Target, a lactococcin 972 family bacteriocin from an unclassified Frigoribacterium: MKILSRFTTGAVALALLATGTTAANAETLSATEGTTVEHGSVAVQPETEATTTSRDGRSLVVESSWTYGTKPRLYSNYFHRSRWHGSSVKTNAGRITQSANTRPGQWSYAYGIATPGRVDFAYYRITS

Starting antibody Fv, with heavy (HC) and light (LC) chains each numbered sequentially: VH: QVQLQESGPGLVKPSQTLSLTCSFSGFSLTDSFDSIGWIRQPSGKGLEWLAYIWGEGYINYNPSLKSRLTISKDTSKNQVSLKITSVTAADTAVYFCARNYRGRIDYWGQGTLVTVSS VL: DIQMTQSTSSLSASVGDRVTITCRASQRVGIALAWYQQKPGKAVKLLIYYASSLQSGVPSRFSGSGSGTDYTLTISSLQQEDFATYFCQQNFHNRWTFGQGTKLEIK

Folding the sequences together gives this model.
């Protein structure tokens, strides 16, 4: 079930561009606040952090960057140069914290309390 | 041929309100990709970001100064204005306006010196 | 806030030298880092954005590197027009903070 992913710049971004499904645990999300068009998820192992960067194939300019981890706390931070977006985290116990819908060229951020010794979850979403 | 130019009072007395205007050309401040921000540099010191305003009116303020700052735009005149209330000598600086485009500050004005002196 | 530190305040070099200017962030900023050139009487000029992307119109002798907290700006062969003050800037939390600057003086 869980896909452990610790990614380096560039190479991992292609694996995270899969067609999205709406996160099932976001029961309070409003469909009118920017419908999710794409998303990605990762299981965050204890005491880890990672960054995934996607680049335009022609110019090699950064298109998106996703960073997540557990230090100093559980986090999911996402940047997209050209698309509206957001990020979220879910603790092992199921508590969800979401960023606001975030404009192109700005970072979204979502924070939670990392679960000691257990897997937590991080997400990004594209909303336009 | 993006251009930005600051204008300001030059000299302001302590406790007064400092008003600055950024006039720009070569782009329209009308969408979610562009913002105009204000940055200042006291003599011999580093740069300090103050605020930026987006084309549709959304605003980000530096939290440490937020209570004293007001940023606004006049789209019909291609101008962005900044007010700083209750100025002190610590507000003496060169003030720059600059365009932020998709997370990069790609064009800056030449700056205008404002001195706060009693 | 994220503090940006440029430990060298001034640096002397000769035309033709390879020059490296460093910048350290107080926490990770990833690709959210830019480099600027400031000359007296001139508008500030963007050199590098997203840590390593060269701005249009900037000579290819300029390059940027780094991806965590430690970043460098490199000028591969210094030219007469390159003496200026250089500073880094981060925007990771949608708040801009800047390094104090490194003045590059031609020997």
């Amino acid at each position: 079930m869980k896909i452990l992913s610790r990614f380096t710049t560039g190479a991992v971004a292609l694996a995270l561009l899969a067609t999205g499904t709406t996160a099932a645990n976001a029961e309070t999300l409003s469909a009118t606040e920017g419908t999710t068009v794409e998303h990605g998820s990762v299981a965050v192992q204890p005491e880890t952090e990672a960054t995934t960067t996607s680049r335009d194939g022609r110019s090699l300019v950064v298109e998106s960057s996703w960073t997540y981890g557990t230090k100093p706390r559980l986090y999911s931070n996402y940047f997209h140069r050209s698309r509206w977006h957001g990020s979220s985290v879910k603790t092992n116990a199921g508590r969800i914290t979401q960023s606001a819908n975030t404009r192109p060229g700005q970072w979204s951020y979502a924070y939670g309390i990392a679960t000691p010794g257990r897997v937590d979850f991080a997400y990004y979403r594209i909303t336009s | 041929q993006v251009q930005l130019q600051e204008s300001g009072p030059g000299l302001v007395k302590p406790s007064q309100t400092l008003s600055l205007t950024c006039s720009f050309s070569g782009f329209s401040l009308t969408d979610s990709f562009d913002s105009i921000g204000w940055i200042r540099q006291p003599s011999g010191k580093g740069l300090e970001w103050l605020a930026y305003i987006w084309g549709e009116g959304y605003i980000n303020y530096n939290p440490s100064l937020k209570s004293r700052l007001t940023i606004s735009k006049d789209t019909s005149k291609n101008q962005v204005s900044l007010k700083i209330t209750s100025v002190t000598a610590a507000d003496t600086a060169v003030y720059f306006c600059a365009r932020n485009y998709r997370g990069r500050i790609d064009y800056w004005g030449q700056g205008t010196l404002v001195t706060v002196s009693s | 806030d994220i503090q940006m530190t440029q430990s060298t305040s001034s640096l002397s070099a000769s035309v033709g030298d390879r020059v490296t200017i460093t910048c350290r962030a107080s926490q990770r900023v990833g690709i959210a880092l830019a480099w600027y050139q400031q000359k007296p009487g001139k508008a500030v000029k963007l050199l590098i954005y997203y840590a390593s992307s060269l701005q249009s119109g900037v000579p290819s002798r300029f390059s940027g590197s780094g991806s965590g907290t430690d970043y460098t700006l490199t000028i591969s062969s210094l030219q007469q027009e390159d003496f200026a003050t250089y500073f880094c800037q981060q925007n990771f939390h949608n708040r801009w903070t800047f390094g104090q600057g490194t003045k590059l003086e031609i020997k």

All structures and binding changes described here were predicted by computation, not observed in experiments.

The first candidate carried HC p.Glu56Asp in CDR-H2, and its predicted binding placed it above the starting design. Both acids formed a salt bridge with target Arg103, but aspartate holds its charge one methylene closer to the backbone. Two backbone hydrogen bonds also appeared, from HC Ser32 to target Arg103 and from LC Phe92 to target Tyr109, suggesting that the shorter acid let the partners settle together better. This candidate became the parent, the design on which further mutations were made.

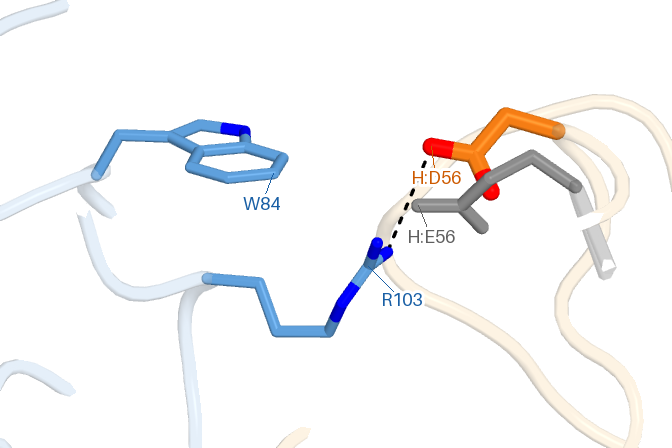
HC p.Glu56Asp beside target Trp84 and Arg103, with the old side chain gray, the new one orange and target residues blue. Only one of the repeated predictions is pictured each time, with dashes for its possible hydrogen bonds; only those that persist from model to model count as bonds in the text.

For HC p.Asp56Thr together with LC p.Phe92Trp in CDR-L3, predicted binding was far lower. In the parent, the aspartate paired with target Arg103, while the phenylalanine lay against target Asn77, Trp107 and Tyr109. The candidate could not be placed reliably on the target. The lost charge, the bulkier ring or both may have been responsible, and neither mutation was kept.

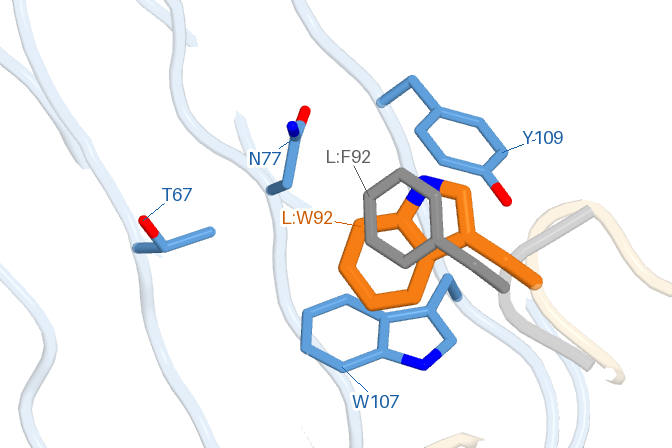
LC p.Phe92Trp laid onto the parent's pose, with target Thr67, Asn77, Trp107 and Tyr109.

HC p.Ser32Asn, in CDR-H1, was judged inconsequential for modelled binding. Asparagine still rested against target Trp84, but lacked serine's hydrogen bond to that residue and its backbone hydrogen bond to target Arg103. New contacts, of HC Phe33 with target Ser82 and of LC Asn94 with target Trp107, may have compensated. The parent kept serine.

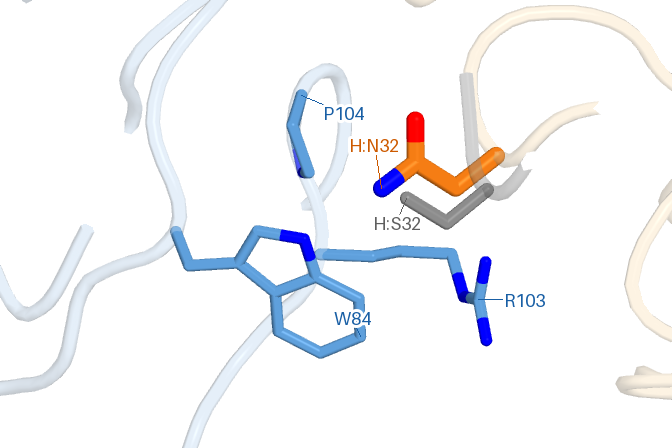
HC p.Ser32Asn near target Trp84, Arg103 and Pro104.

The predicted consequence of LC p.Phe92Met was weakened binding. Methionine retained contact with target Trp107 and Tyr109, but no longer reached Asn77, and the backbone hydrogen bond to Tyr109 disappeared. A flexible hydrophobic chain probably filled this partly aromatic site less well than a flat ring. Phenylalanine stayed.

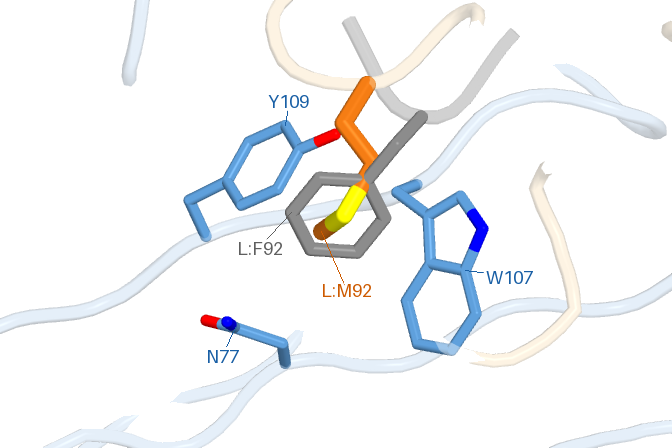
LC p.Phe92Met with target Asn77, Trp107 and Tyr109.

Under the framework mutation LC p.Tyr49Val, the interface was expected to become neither stronger nor weaker. Tyrosine had only grazed target Val61, and the smaller valine made no lasting contact, as might suit a peripheral position. LC Ile31 also lost contact with target Phe79, and LC Tyr50 with target Arg81, at no evident cost. The mutation was not carried forward.

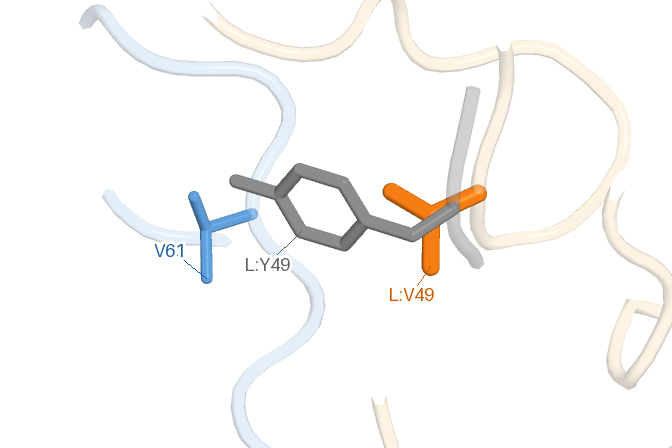
LC p.Tyr49Val beside target Val61.

Modelling placed LC p.Tyr50Trp, in CDR-L2, far below the parent. Tyrosine had nestled among target Val61, Val62, Phe79 and Arg81, a largely hydrophobic patch with a charged edge. No dependable bound arrangement emerged for tryptophan, so its contacts could not be assessed. The larger indole may not have fitted the space occupied by the phenol ring. Tyrosine was retained.

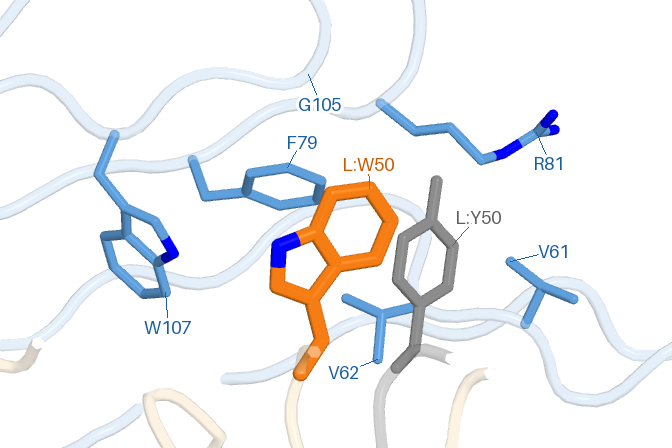
LC p.Tyr50Trp among target Val61, Val62, Phe79, Arg81, Gly105 and Trp107.

For HC p.Phe33Thr, in CDR-H1, computed binding was higher. Both side chains lay against target Pro104, so the contacts did not explain the gain. They did suggest that a large hydrophobic ring was unnecessary where a small, partly polar residue could touch the same proline. This candidate became the parent.

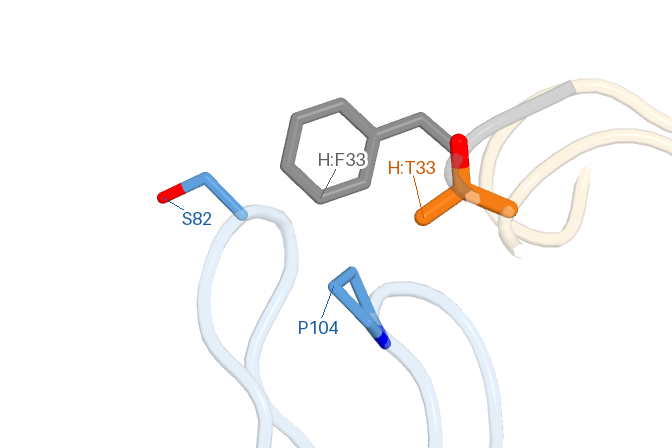
HC p.Phe33Thr near target Ser82 and Pro104.

The computed verdict on LC p.Arg28Leu, in CDR-L1, was detrimental. Arginine had formed a salt bridge with target Glu49, on a strand, whereas leucine only brushed it. A hydrocarbon side chain cannot complement a carboxylate, which made the lost charge pair the likely cause. The parent was unchanged.

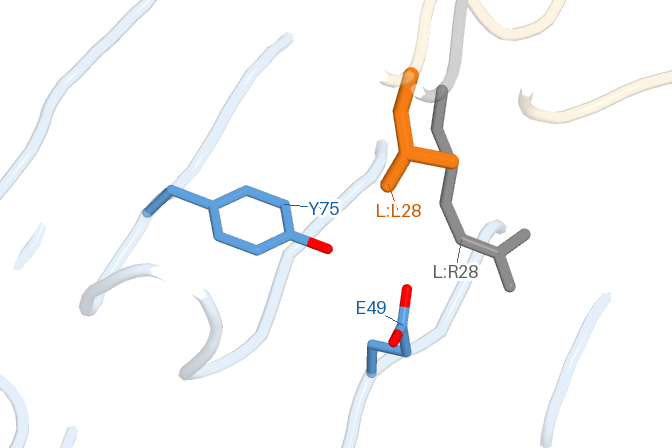
LC p.Arg28Leu with target Glu49 and Tyr75.

The modelled consequence of LC p.Phe92Pro was greatly weakened binding. Phenylalanine had contacted target Asn77, Trp107 and Tyr109, with a backbone hydrogen bond to the last, but the proline candidate had no trustworthy placement. Proline lacks an aromatic surface and restricts the backbone, so it may have both emptied the site and distorted CDR-L3. It was set aside.

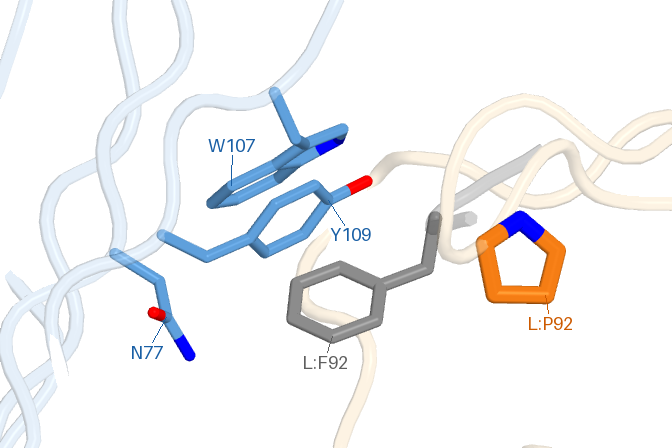
LC p.Phe92Pro superimposed on the parent's pose, with target Asn77, Trp107 and Tyr109.

Under HC p.Trp54Met, in CDR-H2, the interface was predicted to become much weaker. Tryptophan had covered target Arg103 and Gln106, while methionine touched only Arg103. HC Ser32 lost its backbone hydrogen bond to that arginine, and HC Arg102 lost contact with target Ser82.

Gains elsewhere did not make up the difference: HC Tyr52 hydrogen-bonded to target Gln106, HC Tyr58 met target Arg103, and LC Arg28 leaned against target Glu49. Broad aromatic rings pair well with arginine, so the indole probably offered target Arg103 something methionine could not. Tryptophan stayed.

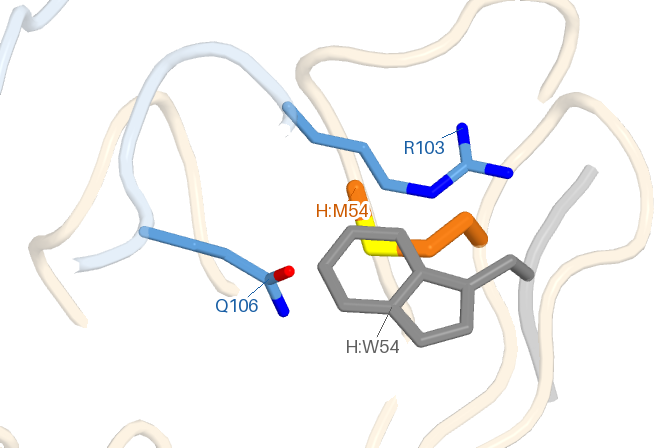
HC p.Trp54Met beside target Arg103 and Gln106.

Predicted binding put LC p.Phe92Tyr level with the parent. Tyrosine kept contact with target Asn77 and Trp107, reached Thr67 and hydrogen-bonded to Asn77, but gave up both interactions with Tyr109. HC Arg102 also gained contact with target Arg81, and LC Asn94 with target Trp107. Set beside methionine and proline, this suggested that a six-membered aromatic ring mattered more than the backbone hydrogen bond. The parent kept phenylalanine.

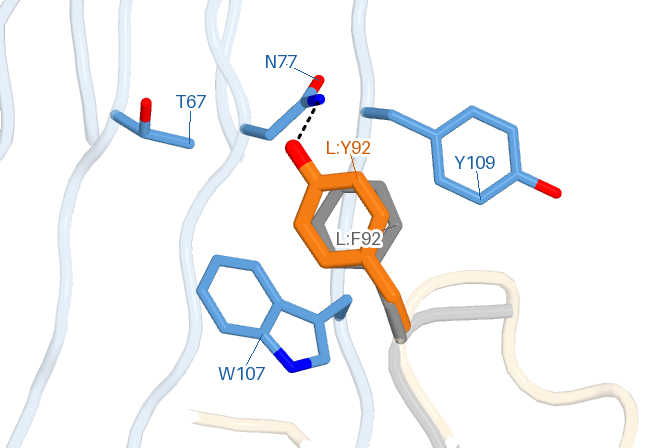
LC p.Phe92Tyr among target Thr67, Asn77, Trp107 and Tyr109.

For HC p.Arg104Tyr, in CDR-H3, modelled binding was higher. Arginine had made no stable contact with the target, whereas tyrosine hydrogen-bonded to target Arg81. That same target residue gained a hydrogen bond with LC Tyr50 and contact with HC Arg102, while HC Tyr58 settled against target Arg103. Replacing a positive charge with a neutral hydrogen-bonding ring plausibly suited this arginine-rich region. This candidate became the parent.

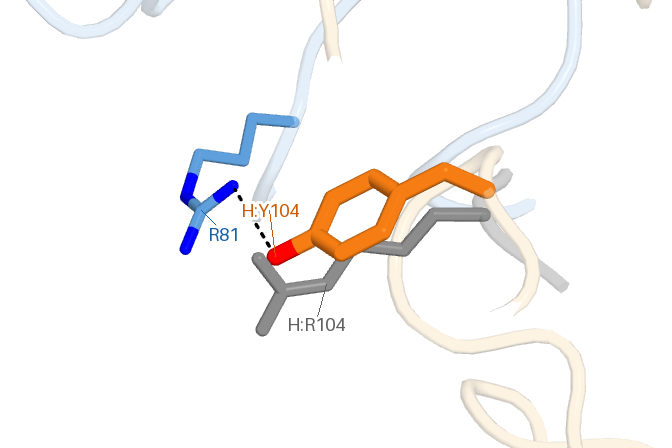
HC p.Arg104Tyr with target Arg81.

HC p.Tyr52Gly in CDR-H2, combined with LC p.Arg28Lys, was judged beneficial for predicted binding. Lysine preserved the salt bridge with target Glu49. Glycine gave up tyrosine's hydrogen bond to target Gln106 without forming a lasting contact of its own, and HC Trp54 also lost touch with Gln106. These contacts did not explain the improvement, and neither mutation could be credited alone. Both passed into the new parent.

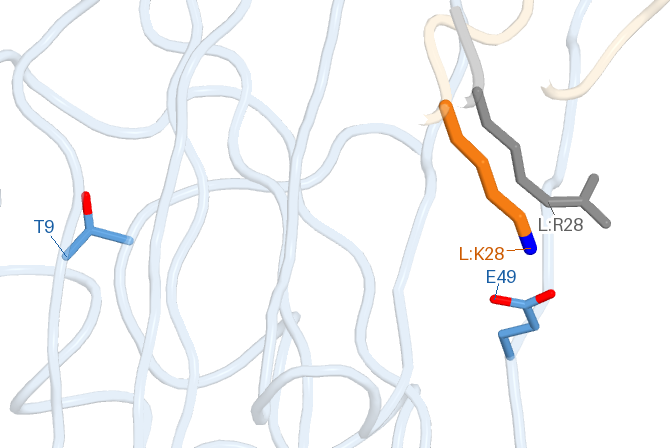
LC p.Arg28Lys near target Thr9 and Glu49.

The expected consequence of HC p.Gly103Leu in CDR-H3, paired with LC p.Phe92Gln, was severely weakened binding. In the parent, the glycine skimmed target Gly105 and the phenylalanine occupied its site against target Asn77, Trp107 and Tyr109. The candidate's position on the target was uncertain. Leucine may have crowded a close approach, and glutamine removed the aromatic ring, but their effects could not be separated. Neither was kept.

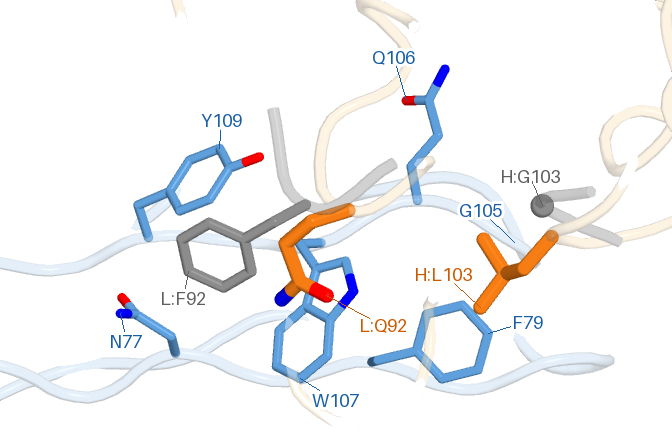
LC p.Phe92Gln and HC p.Gly103Leu laid onto the parent's pose, with target Asn77, Phe79, Gly105, Gln106, Trp107 and Tyr109.

Under HC p.Arg102Lys in CDR-H3 and LC p.Tyr49Leu in the framework, the computed strength of the interface stayed about the same. Lysine, like arginine, lay against target Arg81, leaving two positive charges close together. Leucine lost tyrosine's faint contact with target Val61. LC Tyr50 and LC Ser53 gained hydrogen bonds to the backbones of target Val62 and Leu60, respectively, perhaps offsetting the lost packing of LC Ile31 against target Phe79 and LC Tyr50 against target Arg81. The parent was retained.

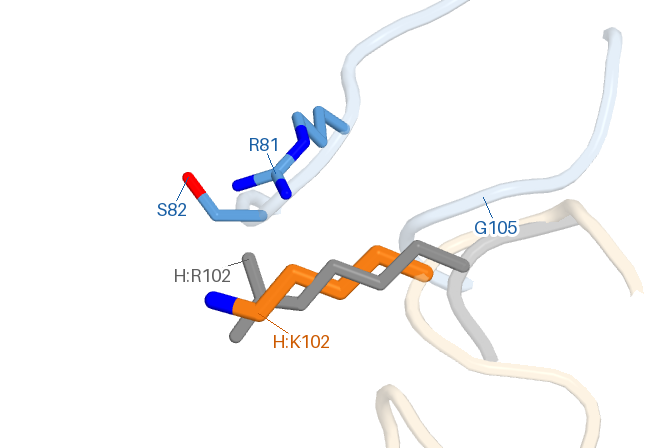
HC p.Arg102Lys beside target Arg81, Ser82 and Gly105.

The best design overall therefore carried HC p.Phe33Thr, p.Tyr52Gly, p.Glu56Asp and p.Arg104Tyr, together with LC p.Arg28Lys. Its interface was modelled with confidence, and its predicted binding ranked far above that of the starting design.

Its sequence was: VH: QVQLQESGPGLVKPSQTLSLTCSFSGFSLTDSTDSIGWIRQPSGKGLEWLAGIWGDGYINYNPSLKSRLTISKDTSKNQVSLKITSVTAADTAVYFCARNYRGYIDYWGQGTLVTVSS VL: DIQMTQSTSSLSASVGDRVTITCRASQKVGIALAWYQQKPGKAVKLLIYYASSLQSGVPSRFSGSGSGTDYTLTISSLQQEDFATYFCQQNFHNRWTFGQGTKLEIK

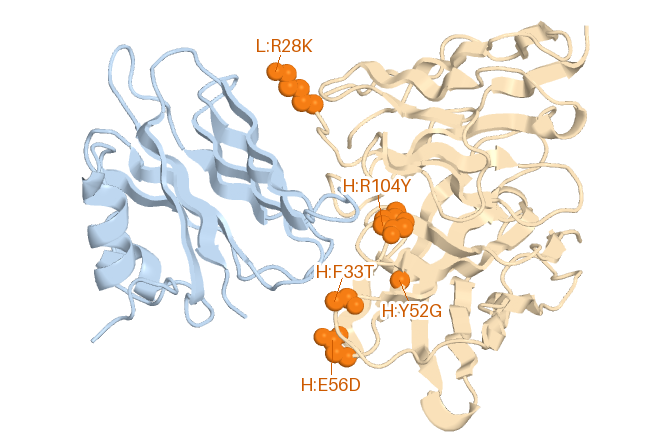
The whole final complex, with the target pale blue, the binder pale orange and side chains that differ from the start as orange spheres.

Taken together, the predictions favored a binder that surrounded target Arg103 with a short acid at HC 56 and tryptophan at HC 54, supported by HC Tyr58. On the light chain, they favored tyrosine at LC 50 against target Val61, Val62, Phe79 and Arg81, phenylalanine or tyrosine at LC 92 against target Asn77 and Trp107, and a positive charge at LC 28 facing target Glu49. Threonine was preferred to phenylalanine at HC 33, and tyrosine to arginine at HC 104. Glycine at HC 52 was tested only alongside lysine at LC 28, while HC 32, HC 102 and LC 49 tolerated the substitutions tried.

The predictions argued against replacing the ring at HC 54 or LC 92 with methionine, putting proline at LC 92, enlarging LC 50 to tryptophan, or removing the charge at LC 28. At the aromatic positions, this target appeared to need a matching ring size and shape as well as hydrophobic surface.